Engineer: The target is a DUF2750 domain-containing protein from Pseudoalteromonas: MNNSNDIEIESQLDSFCEQVREQQTLWLLSAPDGGVASVTSAYDDNKDVLLLWHSEALAQKQCVNEWQDYTAIDISLSEYFDELAPALHDDGVWVGVNWAEGACSELSAQSLVNALTD

The starting binder is a nanobody, numbered sequentially along its chain: QVQLQESGGGLEQAGDSLRLSCAASGLSAYLFIIGWFRQAPGKEREFVAYINLRNGYTYYTNSVKGRFTISRDNAKNTVYLQMNSLKPEDTAVYYCARDLPLGEFDADSSSDYWGQGTQVTVSS

Computed backbone of the complex, before any changes:
Amino acid sequence: MNNSNDIEIESQLDSFCEQVREQQTLWLLSAPDGGVASVTSAYDDNKDVLLLWHSEALAQKQCVNEWQDYTAIDISLSEYFDELAPALHDDGVWVGVNWAEGACSELSAQSLVNALTD
Amino acid sequence: QVQLQESGGGLEQAGDSLRLSCAASGLSAYLFIIGWFRQAPGKEREFVAYINLRNGYTYYTNSVKGRFTISRDNAKNTVYLQMNSLKPEDTAVYYCARDLPLGEFDADSSSDYWGQGTQVTVSS
Repeated sequence: MNNSNDIEIESQLDSFCEQVREQQTLWLLSAPDGGVASVTSAYDDNKDVLLLWHSEALAQKQCVNEWQDYTAIDISLSEYFDELAPALHDDGVWVGVNWAEGACSELSAQSLVNALTD
Repeated sequence: QVQLQESGGGLEQAGDSLRLSCAASGLSAYLFIIGWFRQAPGKEREFVAYINLRNGYTYYTNSVKGRFTISRDNAKNTVYLQMNSLKPEDTAVYYCARDLPLGEFDADSSSDYWGQGTQVTVSS
């Protein structure tokens, strides 16, 4: 029963990576104080998941409810590789890609590095 | 790997000023906050101030607002805490820590970077 969700989540990841490799940029949501949007993992209540989108439009669509005052900001793919992914690894924080309607593909920061480089 | 090193503590008189430094290596300006925390003898560690490295936003606990200033020197990858008008109640070990600004700020989430700290002692 849960296998269809896993396949759909993998397809979302493939689409995310294709777009990011083409555009060489990642999008986040940032609060006025500089906080960035995250959720608790759907699989582990003790794990934070930093949210990333492949486009400004997808990120901006999520600026509702608790994120209504957030704005989309971008980082380059090289900044993700050199700076953000190592910090996420050190803090045990995963990434979630293209979050919408309470769901996203979750993976470790290094797994996303691997997916984006191959 | 990010490494943080506090320095600048010392013994001061009430009313004096002191500047603490938090040297950061391997740290990007982009998505992180650097926070200062302090722990007085027999008390819980408490948040003092933070700076968001991407946009420069600063926030201070009420007891230090107007007396302490947090700032960053981008060229040196260093965050400073300028402490003016020191009071005996500012006596504590001061720690800096890096955190990802995930949702609401949570000063206790960065336990991996609680180093030795730097002692500040303020006599009357």

Where does it sit?

Analyst: CDR1 lies against a helical stretch of the target that includes E79, E83, L84 and A87. CDR2 meets the target's P32–G34 loop, and CDR3 reaches its G35, V36 and nearby strands. The site mixes hydrophobic patches with acidic side chains. All structures and binding effects here are computed predictions, not measurements.

Engineer: The first step is S28R in CDR1, where serine hydrogen-bonds to target E83 and rests against it. What happens?

Analyst: Predicted affinity is about the same, so the start remains the running best. Arginine forms a salt bridge with target D82 and holds E83 through its backbone. An exposed charge pair may barely repay the water it displaces.

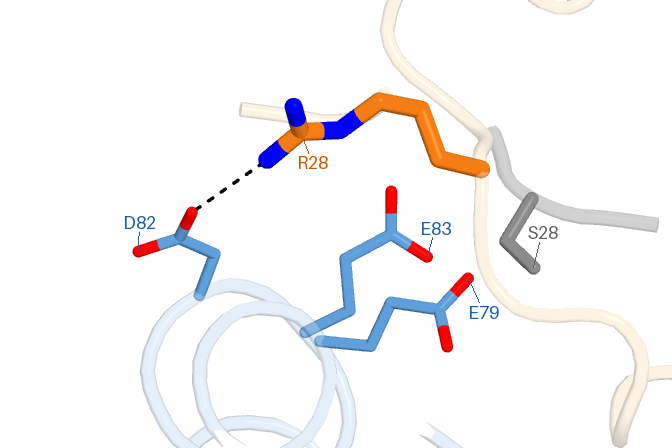
S28R near target E79, D82 and E83, with the old binder laid onto the new pose, the old side chain gray, the new one orange and target residues blue. Throughout, dashed lines are the polar contacts of just the one model drawn; only those that persist from model to model count as bonds in the text.

Engineer: N52 in CDR2 hydrogen-bonds to the backbone of target G34. What about N52Q?

Analyst: It is predicted to be tolerated, without gain, and is not kept. Glutamine still touches G34 but loses the bond, while binder Y50 gains one to target D33's backbone. These may offset each other.

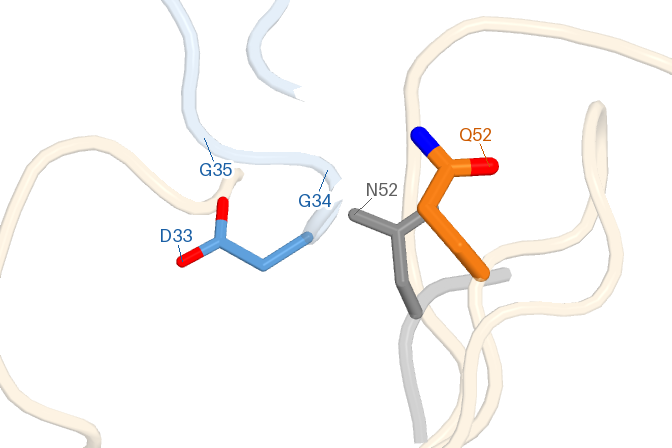
N52Q beside target D33, G34 and G35.

Engineer: P101 in CDR3 lies against target G34, G35 and V36, with a backbone bond to V36. How does P101I fare?

Analyst: Predicted affinity is far lower, and the swap is dropped. The binder cannot be placed reliably, so there are no contacts to interpret. Isoleucine branches right beside the backbone, which might crowd this close approach.

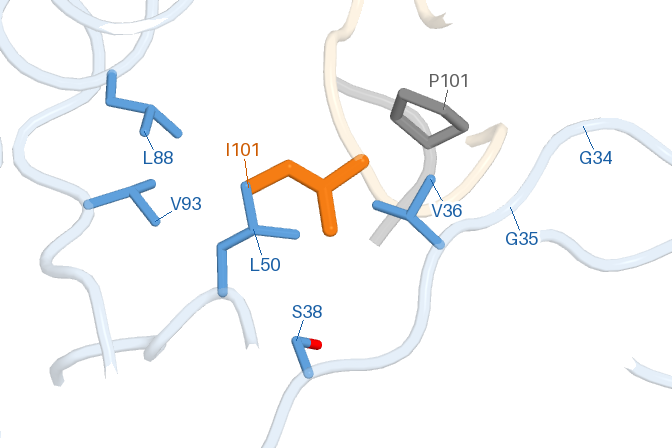
P101I with target residues including G34, G35 and V36.

Engineer: What about S28T/Y30S in CDR1? S28 bonds to target E83, and Y30 leans on target I75 and E79.

Analyst: The pair is predicted to boost binding and becomes the running best. T28 bonds to E83 through both side chain and backbone, while S30 only grazes E79. Shedding the ring may let the loop settle against the helix, but neither swap can be credited alone.

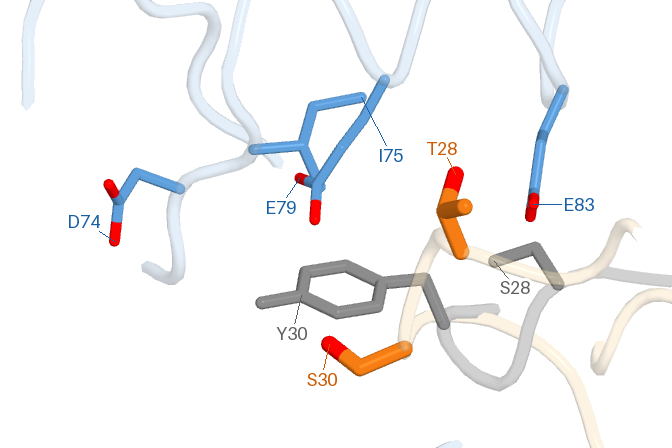
S28T/Y30S near target D74, I75, E79 and E83.

Engineer: L27 in CDR1 just brushes target E83. What does L27S do?

Analyst: Predicted affinity hardly moves, and leucine stays. Serine sits closer against E83, but binder T28 loses a hydrogen bond to it, plausibly an even trade.

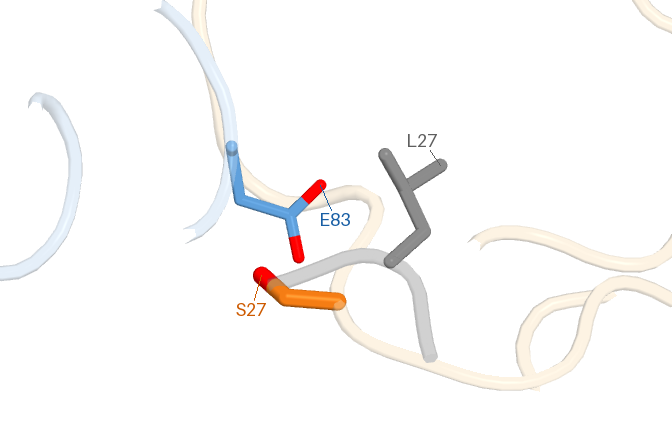
L27S beside target E83.

Engineer: F32 in CDR1 rests on target E83 and A87. And F32Y?

Analyst: It is expected to be a comparable binder and is set aside. Tyrosine bonds to target D91 and the backbone of A87, while binder L100 and P101 lose some packing. The new bonds may only cover the cost of taking a hydroxyl out of water.

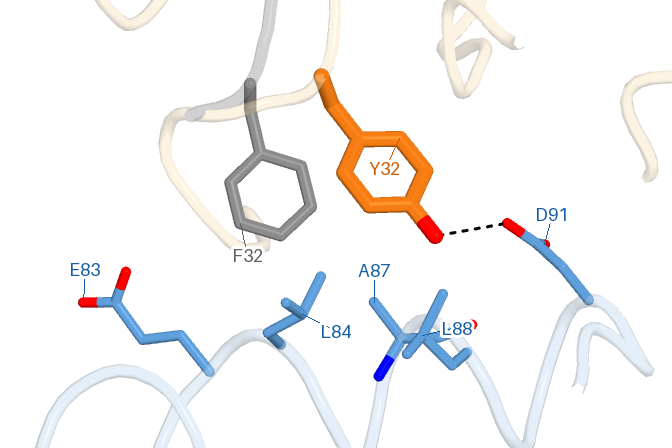
F32Y among target E83, L84, A87, L88 and D91.

Engineer: Take Y57G/Y113F. Y57 in CDR2 lies against target D33, and Y113 in CDR3 hydrogen-bonds to target D90.

Analyst: Predicted affinity decreases, so both tyrosines stay. Neither replacement keeps a stable hold on the target. Glycine removes a packing surface and phenylalanine removes the bonding hydroxyl, and this step cannot separate the two losses.

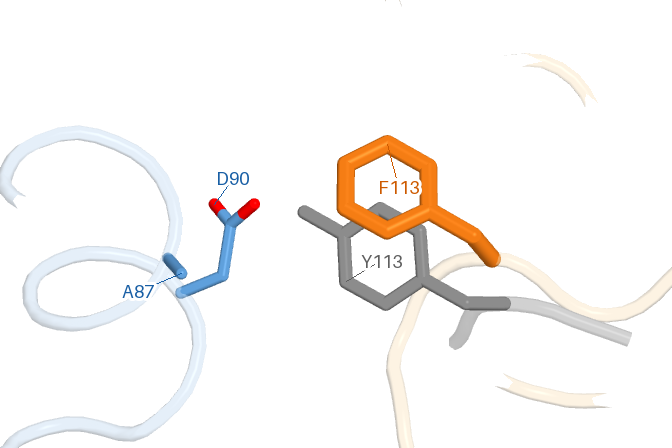
Y113F near target A87 and D90.

Engineer: What of S30K/S110R? S30 in CDR1 skims target E79, and S110 in CDR3 has no lasting contact.

Analyst: The pair leaves predicted affinity about level and is not adopted. K30 makes no stable contact, R110 only brushes target D48 and D91, and binder D112 comes near the like charge of target D90. Positive charge that finds no partner seems to add little.

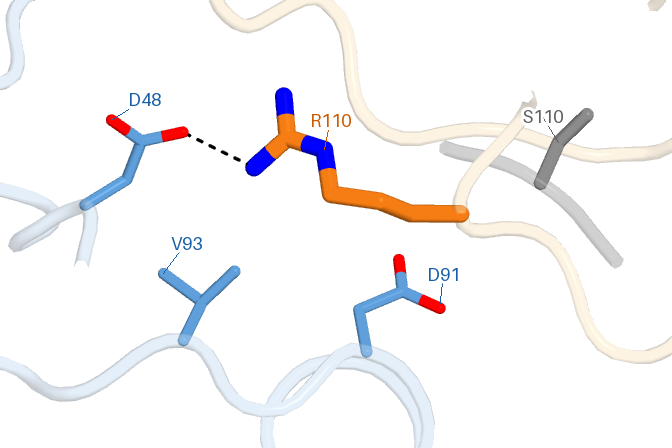
S110R near target D48, D91 and V93, with the old binder laid onto the new pose.

Engineer: A29 in CDR1 touches target E79 and E83, bonding to E83 through its backbone. How about A29L?

Analyst: The swap is predicted to be neutral, so alanine stays. Leucine keeps those contacts and also reaches target I75 and L84. The contacts don't explain why the extra packing brings no gain.

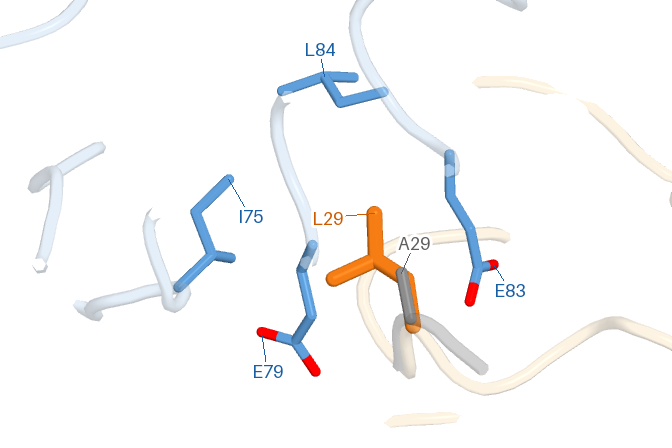
A29L among target I75, E79, E83 and L84.

Engineer: N52 still bonds to the backbone of target G34. What happens with N52A?

Analyst: Predicted affinity is higher, making this the running best. Alanine only lightly touches target D33 and G34, while binder Y50 bonds to D33's backbone and binder L31 reaches target I75. Glutamine also allowed that Y50 bond without benefit, so small size probably matters, perhaps by easing the fit against the loop.

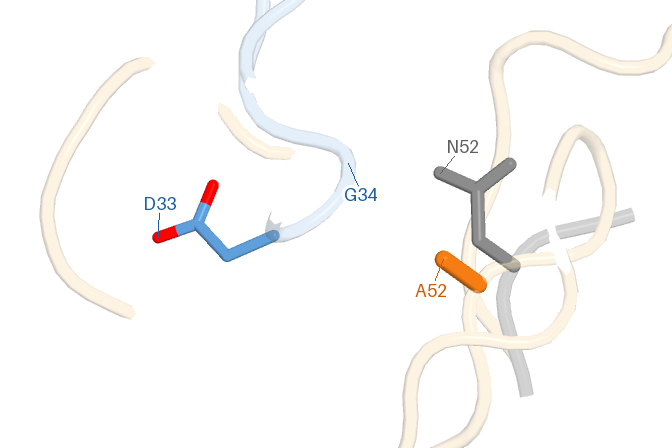
N52A beside target D33 and G34.

Engineer: Y113 hydrogen-bonds to target D90. What does Y113N change?

Analyst: Predicted affinity is essentially unchanged, and the running best stands. Asparagine loses the contact, so that bond looks dispensable. This points toward Y57G as the costlier half of the earlier pair, though the background and replacement differ.

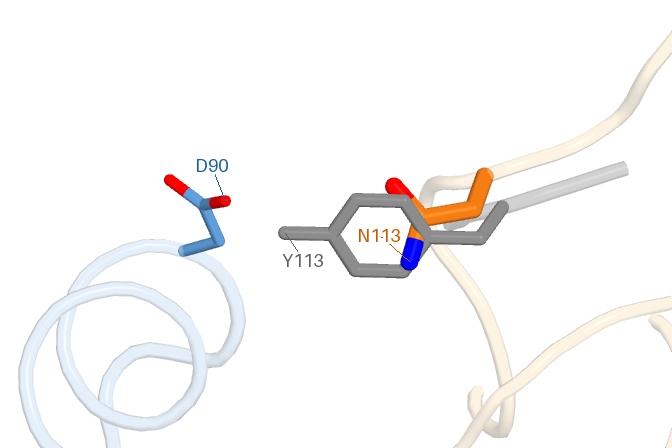
Y113N near target D90.

Engineer: A29 sits against target E79 and E83. And A29K?

Analyst: It is predicted to be tolerated but no better, and is left out. Despite the nearby acids, lysine finds no steady partner. With leucine also neutral, this side chain seems to matter little.

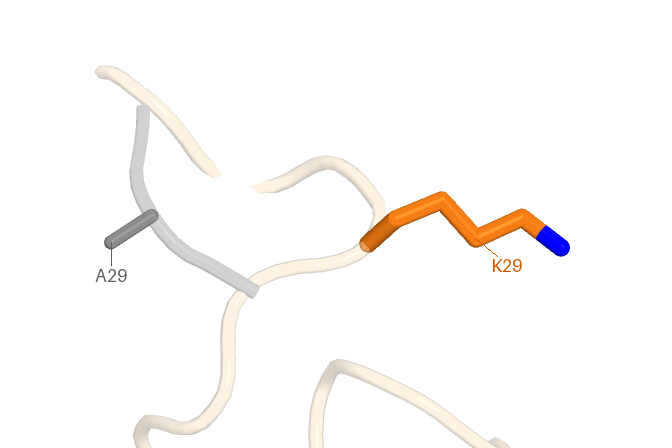
A29K with the old binder laid onto the new pose and no target residue close enough to be drawn.

Engineer: P101 now touches target G34 and G35 and keeps its backbone bond to V36. What about P101L?

Analyst: Predicted affinity increases, and this becomes the running best. Leucine rests on G35 and preserves the V36 bond, while binder L100 gains packing with target V36 and binder L31 with target I73. Leucine branches farther from the backbone than isoleucine, which may explain their different outcomes, although the isoleucine design lacked the other kept swaps.

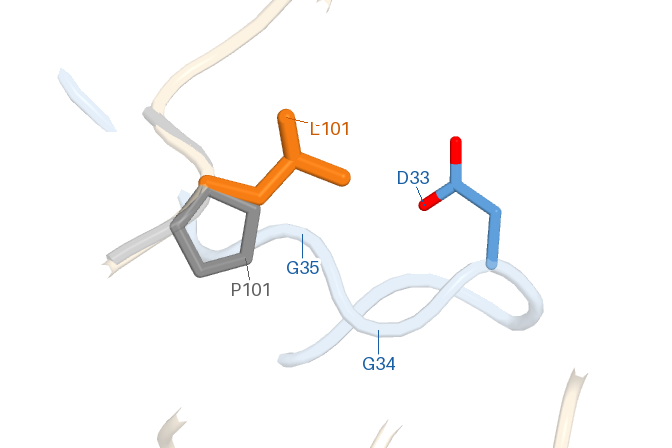
P101L beside target D33, G34 and G35.

Engineer: L100 in CDR3 lies against target V36. How does L100R do?

Analyst: It is expected to be a far weaker binder and is dropped. Arginine makes a salt bridge with target D91, but binder L31 loses target I73 and binder F32 loses target L84. A charged group in this hydrophobic spot probably disturbs more packing than the bridge repays.

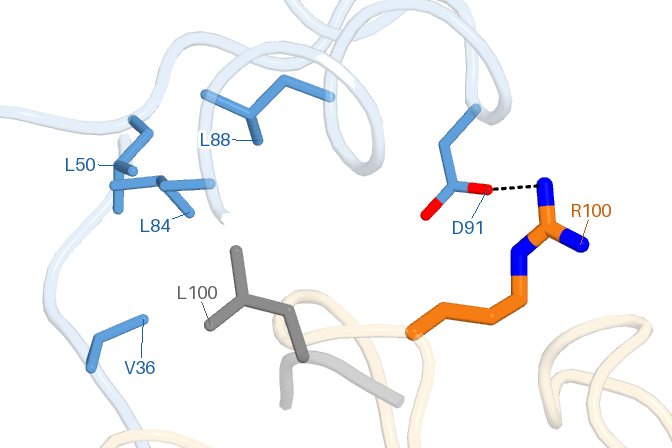
L100R among target V36, L50, L84, L88 and D91.

Engineer: Y50 in CDR2 bonds to the backbone of target D33. What about Y50L?

Analyst: It is predicted to diminish binding, so tyrosine stays. Leucine has no hydroxyl and no lasting target contact, and binder A29 loses its backbone bond to target E83. Binder G103 gains one to target V36, apparently too little compensation.

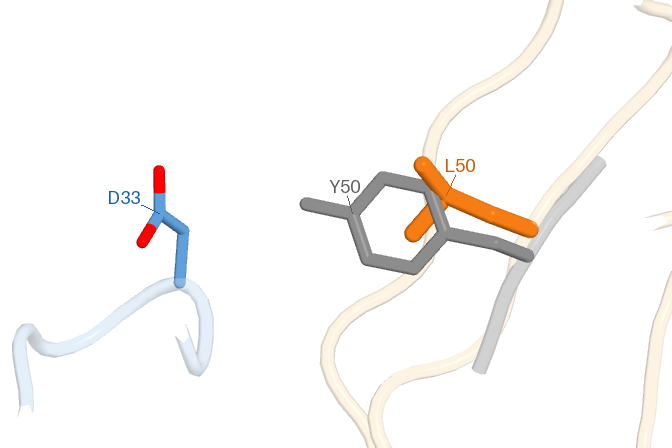
Y50L near target D33.

Engineer: F32 now contacts target E83, L84 and A87. What does F32Y do in this background?

Analyst: Predicted affinity is again similar, and phenylalanine stays. Tyrosine bonds to target D91 and A87's backbone, and binder S30 to target E79, but binder T28 and A29 lose their bonds to target E83. The gains and losses seem to cancel.

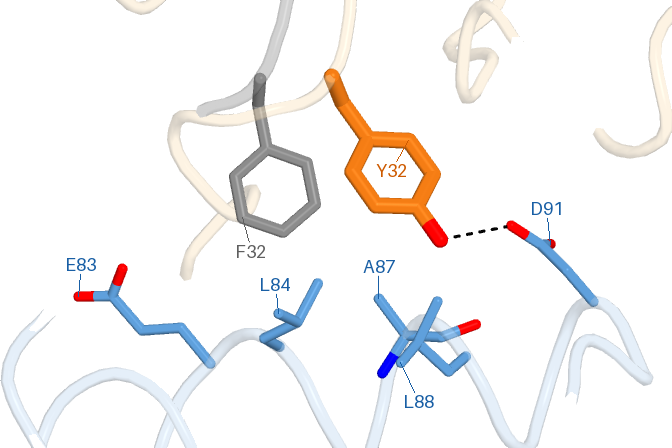
F32Y among target E83, L84, A87, L88 and D91.

Engineer: Consider L100R/D112R in CDR3. L100 touches target V36, and D112 sits near the like charge of target D90.

Analyst: The pair is predicted to be severely damaging and is not kept. R100 forms a salt bridge with target D48, R112 touches D90, and binder R98 pairs with target D91. Yet binder L31 and F32 lose the same packing as with L100R alone, so that swap is the likely cause, and D112R does not rescue it.

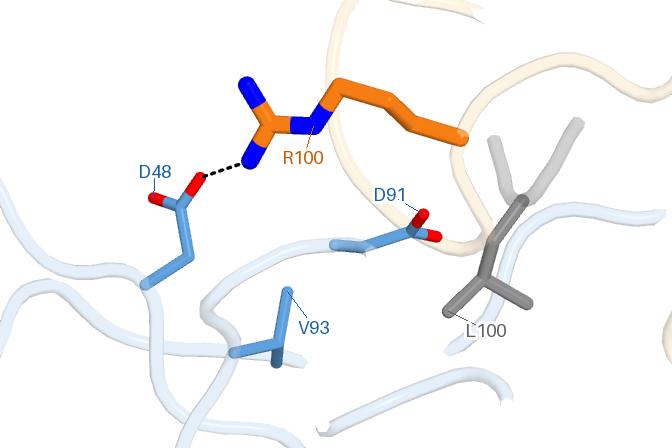
L100R near target D48, D91 and V93, with the old binder laid onto the new pose.

Engineer: Which design comes out best overall?

Analyst: The one carrying S28T/Y30S/N52A/P101L, with a confidently modelled interface and far higher predicted affinity than the start: QVQLQESGGGLEQAGDSLRLSCAASGLTASLFIIGWFRQAPGKEREFVAYIALRNGYTYYTNSVKGRFTISRDNAKNTVYLQMNSLKPEDTAVYYCARDLLLGEFDADSSSDYWGQGTQVTVSS

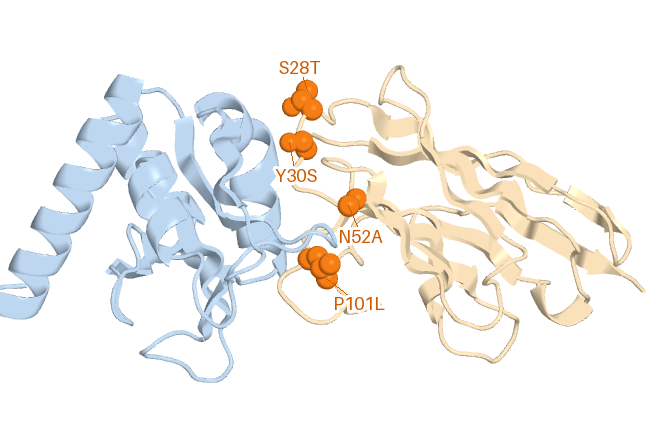
The whole final complex, with the target pale blue, the binder pale orange and side chains that differ from the start as orange spheres.

Engineer: So what does this target want from a binder?

Analyst: The predictions favor hydrophobic packing supported by backbone hydrogen bonds. In CDR1, binder L31 covers target L28, I73, I75 and L84, and an aromatic ring at binder position 32 covers target A87. Threonine at 28, which bonds to target E83, is favored together with serine at 30.

In CDR2, they favor a small residue at 52, tyrosine at 50 to bond to target D33's backbone, and probably the ring at 57 against the same loop. In CDR3, they favor leucines at 100 and 101 along target G35 and V36, with the backbone bond to V36 intact, while binder L102 lies on target S38 and V93.

Binder positions 27, 29 and 113 look permissive. The swaps to avoid are arginine at 100, leucine at 50 and, at least in the starting background, isoleucine at 101. Although the target is acidic, none of the steps adding positive charge raises predicted affinity.